The target was bacterial 2-amino-4-hydroxy-6-hydroxymethyldihydropteridine pyrophosphokinase, an enzyme of folate biosynthesis. The site was a largely helical surface with flanking loops, against which a 76-residue minibinder laid its β-strands.

Target sequence: MKHEKVIAAVAIGSNLSQPYYNLLTAENHLLALRESTNFRFSPIYKTAPIDSTGAPDYLNAVVVFETSLTPVVLLTELLSIETLNGRKRSFVNAPRTLDLDLLLYGDKIISTENLIVPHPRFHKRFFVLTPLNDLLPETQHPLLKASINELEQRLQTLYEKEKYISHFDQTFRSVSTNIH

Starting binder sequence: MKVEIIEIEKENYLILVARATKGDDELWLMAAYNPRLGARLLVFDPDKTLIEEIRAKDKEEARKLLKEVIEEFARR

Co-folded model of the target and the binder:
Amino acid sequence: MKHEKVIAAVAIGSNLSQPYYNLLTAENHLLALRESTNFRFSPIYKTAPIDSTGAPDYLNAVVVFETSLTPVVLLTELLSIETLNGRKRSFVNAPRTLDLDLLLYGDKIISTENLIVPHPRFHKRFFVLTPLNDLLPETQHPLLKASINELEQRLQTLYEKEKYISHFDQTFRSVSTNIH
Amino acid sequence: MKVEIIEIEKENYLILVARATKGDDELWLMAAYNPRLGARLLVFDPDKTLIEEIRAKDKEEARKLLKEVIEEFARR
């Protein structure tokens, strides 16, 4: 039996000493997900939290893809990727540096002990909204009944976006193909 | 010279990460494979900026390239 394919959106974040490098390992793992196709990675952004001062630079991006994995199986795969990129994979005594968050799973609303989709606070975060808007500007948030683009515009009425987010100089390898 | 290696391999997946240090110099490398991008070697500068991406025909060539770059680094 075959599950319906949906478009899933996953937020990718990393901070600490090797954030770009960690995003590339995540890209490599995500591109190997079974039952998943049509991957699109956003630009990578340097970010700071709203109201943060002096925080380390974070790198954030979003990936969207088609999948027939169920929400629970997809979450399990994402947690496995985070575990493989945990502290044991650092060459220095760095804490865990990779976060993968399920943002959207088609138009479904899921609220269980272990999984809340849409992610309950992504509409308040430039580090999610901006890269998600690059990929899915017209997609409706199933609870808030607003497009991703509208949600980002609303957040910009409260905060000066340029203080919290800017483009990073490097891209995911699937987005840019360089010939030696 | 000191070399640290972390490796995860599955049938359709490779990540082989290496850090080589020699005095004040260091080299960061990633040999990677997945079914959608294929195999490649990534070379990073000490500031962890990607400076070179070299395509490989398969996982074994990516591993070989990584070892060759480390050996060249060792000979300096």

All structures and changes in binding were computed predictions, and none was measured. In each round, mutations were applied to the running best binder, initially the starting design, and were carried forward only where stated. They came in pairs, so each outcome belonged to both together.

Round 1 tested Y13W+A18L in strand 2. Binder Tyr13 lay against target Asn28 and hydrogen-bonded to target His29, while Ala18 only grazed the target. For this variant, the interface was predicted to bind worse. Trp13 touched target Ala32 instead, Leu18 made no lasting contact, and binder Ile6 and Val17 lost target Phe91. The bulky indole may have shifted the sheet.

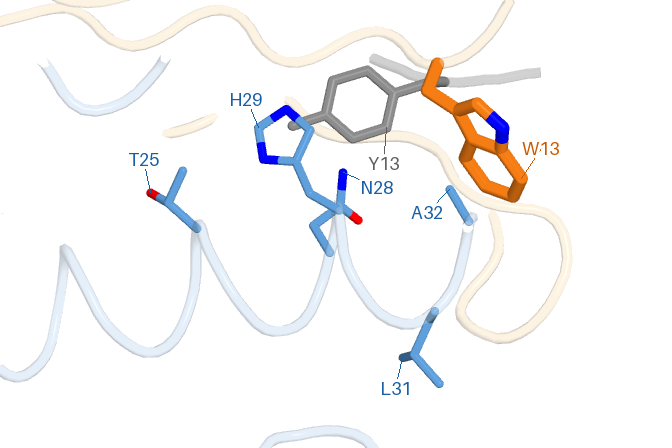
Y13W near target Asn28, His29 and Ala32, with the old side chain gray, the new one orange and target residues blue. These views use one predicted model apiece and draw its polar contacts as dashes; the text goes by what most predictions agree on, which may be fewer bonds.

Round 2 tested I8V+R36N. Ile8 in strand 1 touched target Leu84 and Arg89. The loop residue Arg36 rested on target Leu31 and Phe39 and hydrogen-bonded to the target backbone at Leu31 and Ser36. The prediction flagged the pair as probably looser than the running best. No reliable complex emerged, but both shorter side chains may have fallen short of their partners.

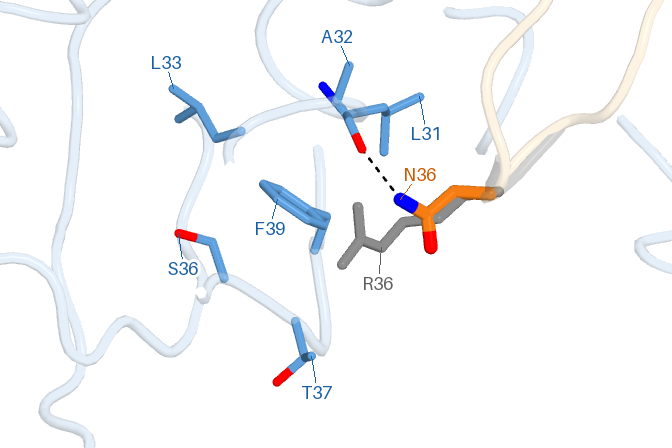
R36N near target Leu31, Ser36 and Phe39.

Round 3 introduced L37K+I54L. Leu37 in strand 4 sat among target Leu31, Arg173 and Ser174, whereas Ile54 in strand 5 had no regular partner. Relative to the running best, the pair made a much poorer predicted binder. Its placement was uncertain, although a lysine beside target Arg173 would plausibly replace nonpolar packing with charge repulsion.

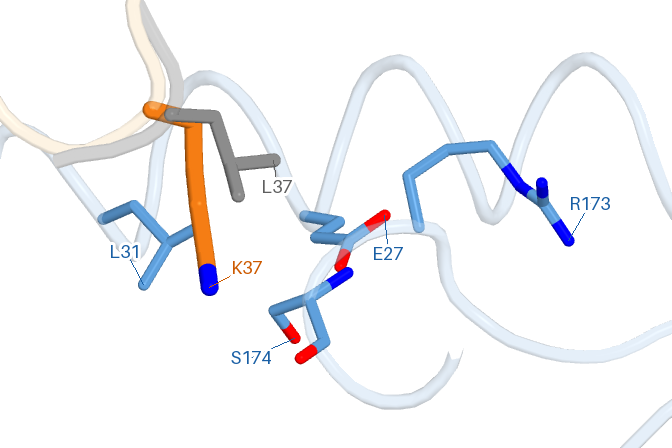
L37K, overlaid on the earlier pose, near target Leu31, Arg173 and Ser174.

Round 4 examined M30L+E53T. Met30 in strand 3 lay on target Tyr21 and Thr25, and Glu53 in strand 5 formed a salt bridge with target Arg173. This variant's interface was computed to bind far worse. New contacts could not be assigned. Threonine cannot keep the charge pair, and branched leucine may have fitted less well than flexible methionine.

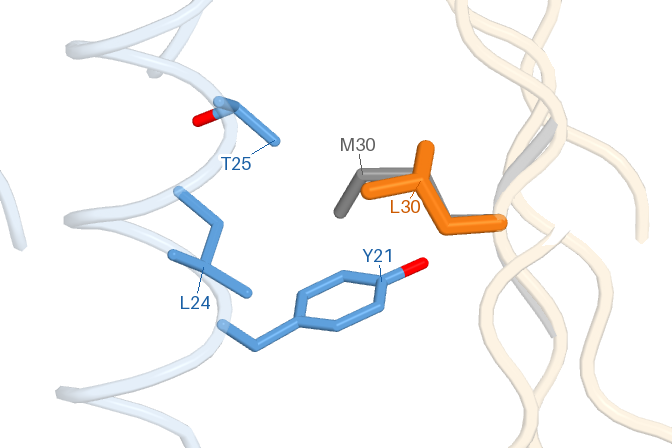
M30L, overlaid on the earlier pose, near target Tyr21, Leu24 and Thr25.

Round 5 tested E4I+L29I. Glu4 in strand 1 touched target Phe91, and Leu29 in strand 3 scarcely reached target Tyr21. The pair was flagged as far looser than the running best in the prediction. The binder could not be placed reliably, and the modest original contacts did not explain so large a loss.

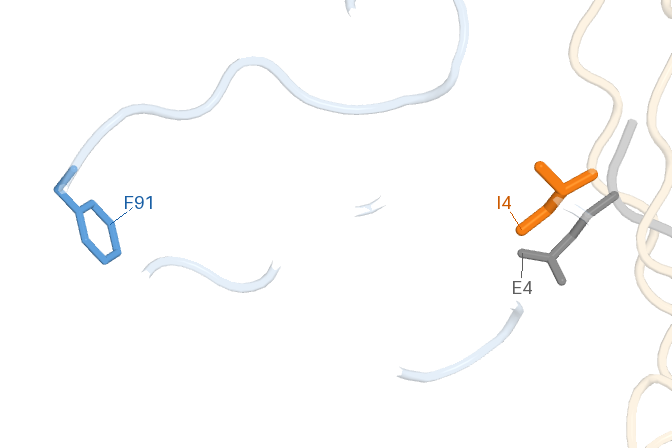
E4I near target Phe91.

Round 6 tested L14Q+R36N. The backbone of Leu14 in strand 2 hydrogen-bonded to target Asn28, while Arg36 engaged target Leu31, Ser36 and Phe39. Relative to the running best, the variant was a much poorer binder in the model, with no dependable geometry. R36N had now appeared in two losses, suggesting that arginine's reach mattered, although it was never changed alone.

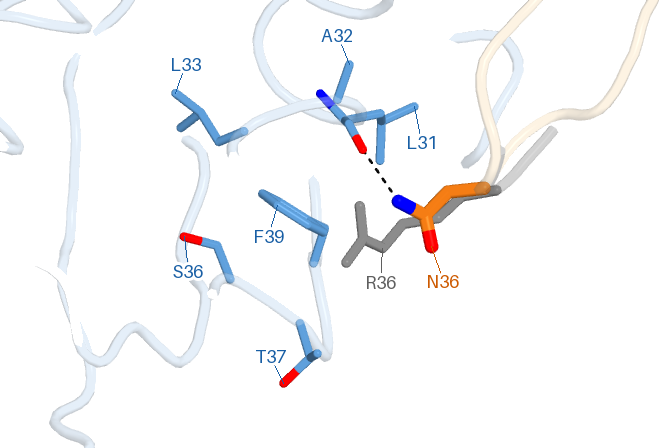
R36N beside target Leu31, Ala32, Ser36 and Phe39.

Round 7 introduced P35D+L37E. The loop residue Pro35 rested on target Ala32, and Leu37 on target Leu31, Arg173 and Ser174. The resulting interface was predicted to bind far worse. No pose could be trusted, but two carboxylates were probably costly to bury against nonpolar side chains, even with a target arginine nearby.

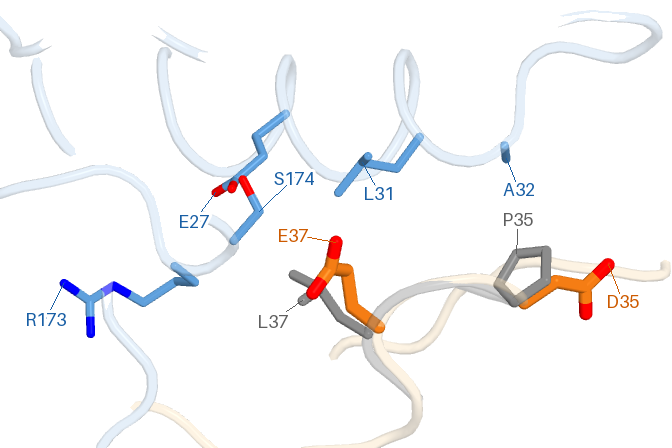
P35D and L37E, overlaid on the earlier pose, near target Leu31, Ala32 and Arg173.

Round 8 examined Y13L+R40M. Tyr13 contacted target Asn28 and His29, hydrogen-bonding to the latter, and Arg40 in strand 4 merely brushed target Arg173. The prediction flagged the pair as far tighter than the running best, and both mutations were carried forward. Leu13 spanned target Asn28, His29 and Ala32, and binder Ile8 and Ile15 also reached that histidine. Met40 had no persistent contact. Closer nonpolar packing along the helix may have outweighed the lost hydrogen bonds, including those from the binder backbone to target Asn28. Removing a positive charge near target Arg173 may also have helped.

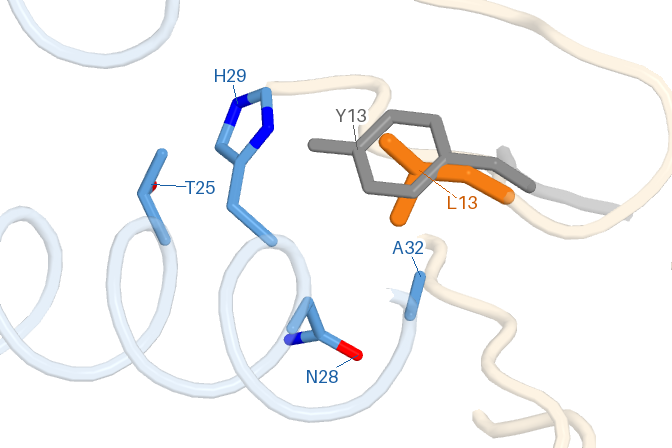
Y13L near target Asn28, His29 and Ala32.

Round 9 tested I6L+M30S. Ile6 in strand 1 lay along target Arg89, Ser90 and Phe91, and Met30 covered target Tyr21 and Thr25. For this variant, the modelled interface bound far worse. Leu6 moved to target Lys88, Ser30 hardly reached target Tyr21, and binder Arg19 lost target Phe91. The small serine probably left a gap in the middle of the interface.

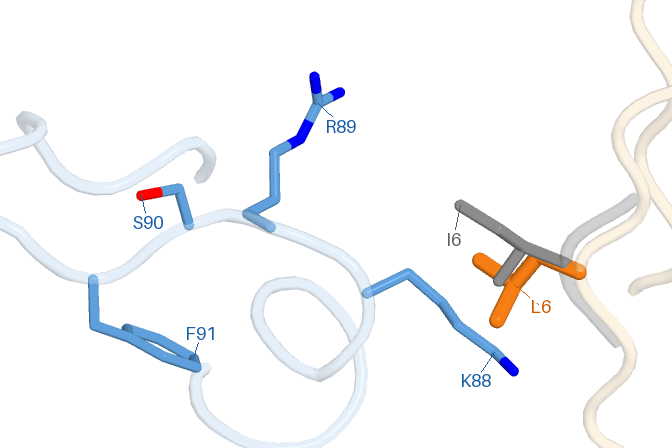
I6L near target Lys88, Arg89, Ser90 and Phe91.

Round 10 introduced V17L+A32R. Val17 in strand 2 touched target Tyr21 and Phe91, while Ala32 in binder strand 3 grazed target Asn28. The calculation marked the pair as probably looser than the running best. Leu17 kept the same partners. Arg32 formed a salt bridge with target Glu27 and a hydrogen bond to the backbone of target Leu24, but target Asn28 lost its hydrogen bond to binder Asn34 and its packing with binder Leu13. The arginine may have gained its contacts by crowding its neighbours.

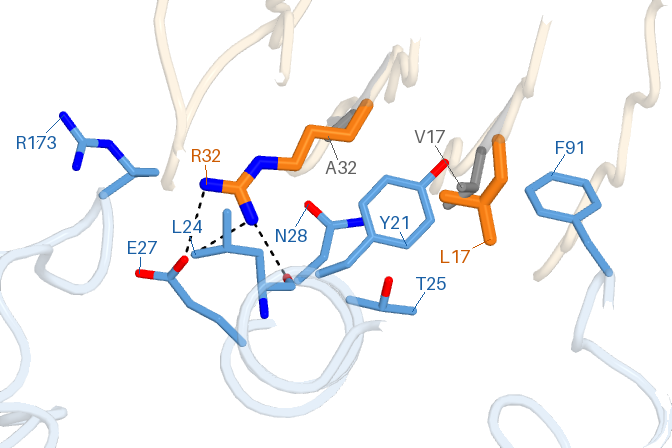
V17L and A32R near target Tyr21, Leu24, Glu27, Asn28 and Phe91.

Round 11 altered two loops with R36M+L50Q. Arg36 lay on target Leu31 and Phe39. Leu50 touched target Tyr20 and Arg173, and its backbone hydrogen-bonded to target Gln170. Relative to the running best, the pair gave a much poorer predicted binder. The complex was ill defined, leaving the loss of arginine's polar tip or of leucine's nonpolar packing as possible causes.

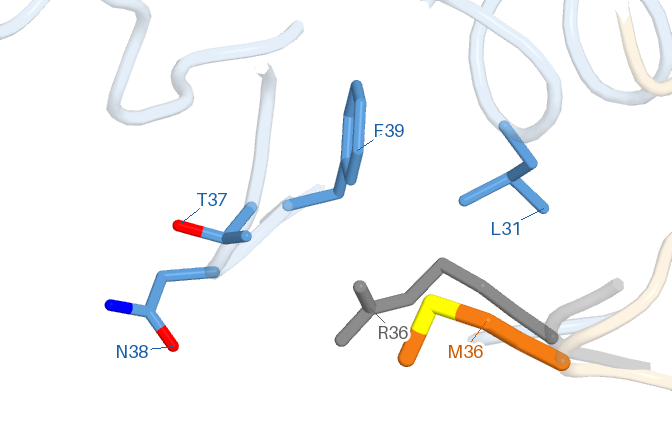
R36M, overlaid on the earlier pose, near target Leu31 and Phe39.

Round 12 examined P35H+F44M. Pro35 met target Ala32, and Phe44 in strand 4 nestled among target Tyr20, Tyr21 and Leu24. This variant's interface was expected to bind worse. His35 made only glancing contact, and Met44 retained only target Tyr21. A thin side chain apparently could not cover the patch that the aromatic ring had filled.

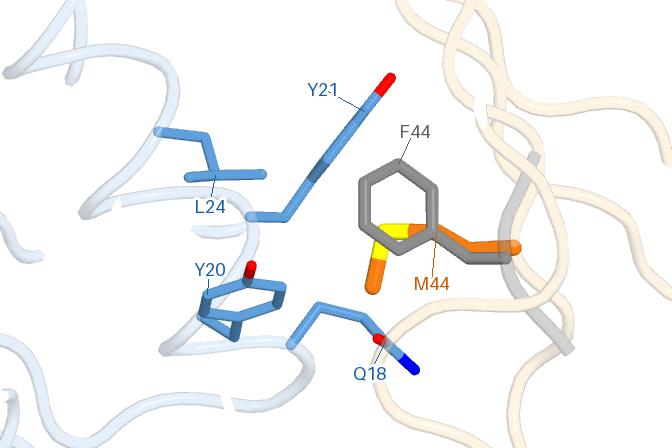
F44M near target Tyr20, Tyr21 and Leu24.

Round 13 tested I15Q+M30Y. Ile15 in strand 2 lay across target Thr25, Asn28 and His29, and Met30 across target Tyr21 and Thr25. The model flagged the pair as far looser than the running best. Without a credible pose the cause was uncertain, but glutamine added polarity to a packed surface and tyrosine may have been too bulky.

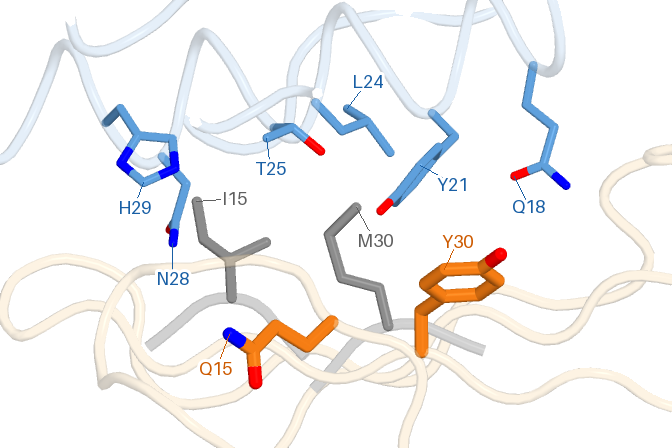
I15Q and M30Y near target Tyr21, Thr25, Asn28 and His29.

Round 14 introduced L13E+M30V. Leu13 covered target Asn28, His29 and Ala32, with Met30 again on target Tyr21 and Thr25. Relative to the running best, this made a much poorer binder by prediction. Its contacts were unresolved. Burying a charge at position 13 and shortening the side chain at position 30 could each have weakened packing on the helix.

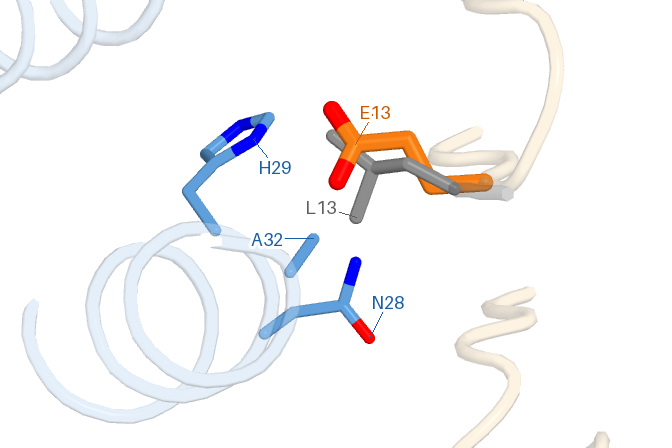
L13E near target Asn28, His29 and Ala32.

Round 15 examined I6V+L13F. Ile6 touched target Arg89, Ser90 and Phe91, and Leu13 touched target Asn28, His29 and Ala32. For this variant, the interface was computed to bind far worse. Phe13 kept leucine's partners and the backbone hydrogen bonds to target Asn28 returned, but binder Val6, Ile8 and Asn34 lost target Arg89, His29 and Leu31, respectively. The resemblance to the Tyr13 arrangement suggested that a ring here seated the sheet less favorably.

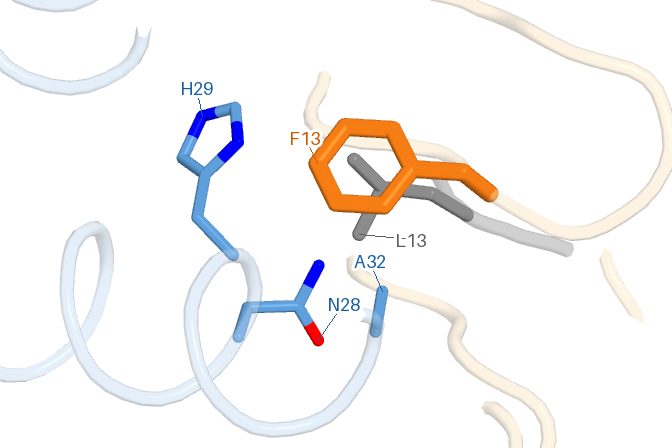
L13F near target Asn28, His29 and Ala32.

Round 16 tested I15M+L50Y. Ile15 contacted target Thr25, Asn28 and His29, while Leu50 engaged target Tyr20, Gln170 and Arg173. The prediction marked the pair as far looser than the running best. Met15 preserved isoleucine's contacts, but Tyr50 held none consistently. The larger ring may have pulled this binder loop off the target.

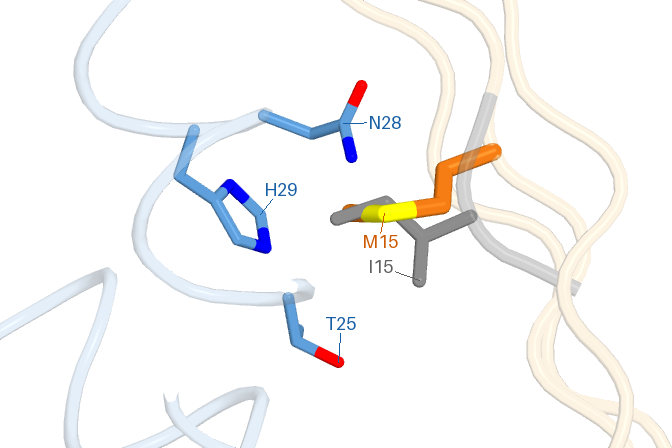
I15M near target Thr25, Asn28 and His29.

Round 17 introduced I6L+T49R. Ile6 ran along target Arg89, Ser90 and Phe91, and the loop residue Thr49 only skimmed target Gln170. Relative to the running best, the pair made a better predicted binder, and it was carried forward. Arg49 formed a salt bridge with target Asp169 and lay against target Gln170, whereas Leu6 kept only target Phe91. The new charge pair was the likelier source of the gain. Because I6L was tolerated here, M30S probably accounted for the loss in round 9.

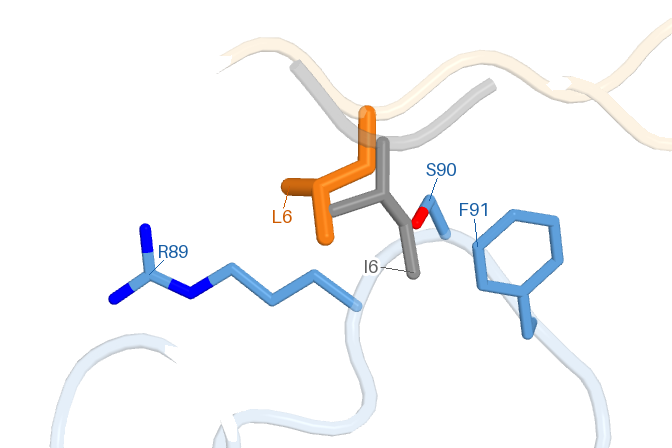
I6L near target Arg89, Ser90 and Phe91.

Round 18 examined V17Q+K48G. Val17 touched target Tyr21 and Phe91, and the loop residue Lys48 leaned on target Gln18. This variant's interface was predicted to bind better, and both mutations were kept. Gln17 stayed against target Tyr21 and hydrogen-bonded to target Thr25, while the backbones of binder Gly48 and Pro46 hydrogen-bonded to target Gln18. Glycine may have let the loop approach more closely. The new bonds apparently outweighed lost packing on target Phe91 and between binder Leu50 and target Tyr20.

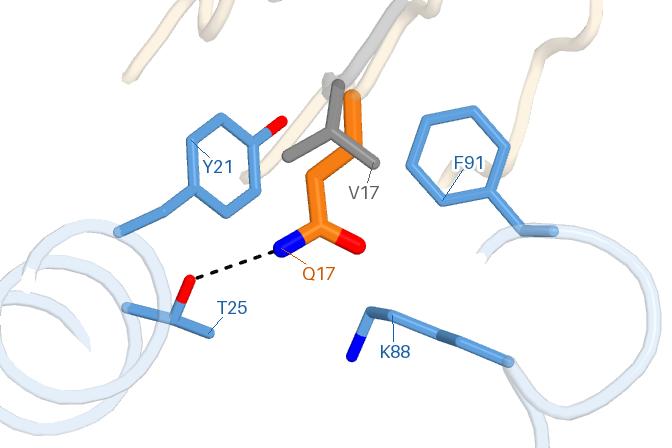
V17Q near target Tyr21, Thr25 and Phe91.

The best design overall carried I6L+Y13L+V17Q+R40M+K48G+T49R and was predicted to bind far better than the start.

Final binder sequence: MKVEILEIEKENLLILQARATKGDDELWLMAAYNPRLGAMLLVFDPDGRLIEEIRAKDKEEARKLLKEVIEEFARR

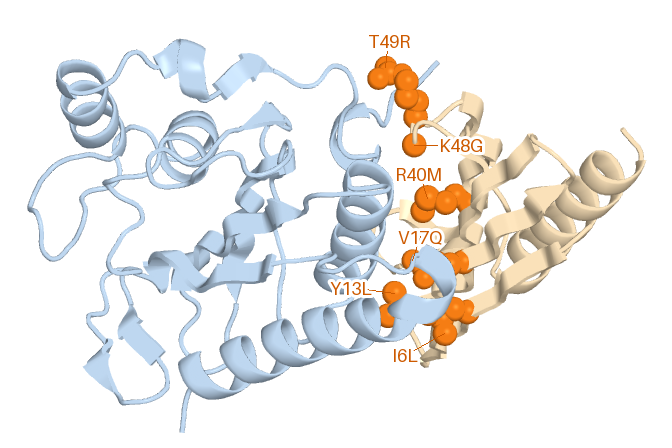
The final complex, with the target pale blue, the binder pale orange and side chains that differ from the start as orange spheres.

Taken together, the predictions favored a well-fitted nonpolar face against the target's helical surface from Tyr20 to Ala32. On the binder this meant leucine at 13, isoleucine at 15, methionine at 30, proline at 35, leucine at 37 and phenylalanine at 44, with Leu50 resting on target Arg173. Around that face they favored polar groups with definite partners: Gln17 with target Thr25, Asn34 with target Asn28, Arg36 with the backbone of target Ser36, Arg49 with target Asp169, Glu53 with target Arg173, and the Gly48 backbone with target Gln18.

Within the limits of paired mutations, the predictions disfavored rings or a negative charge at binder position 13, either charge at 37, and every replacement tried at 30, 35, 36, 44 and 50. They also argued against adding a salt bridge or hydrogen bond at the expense of packing on the central helix.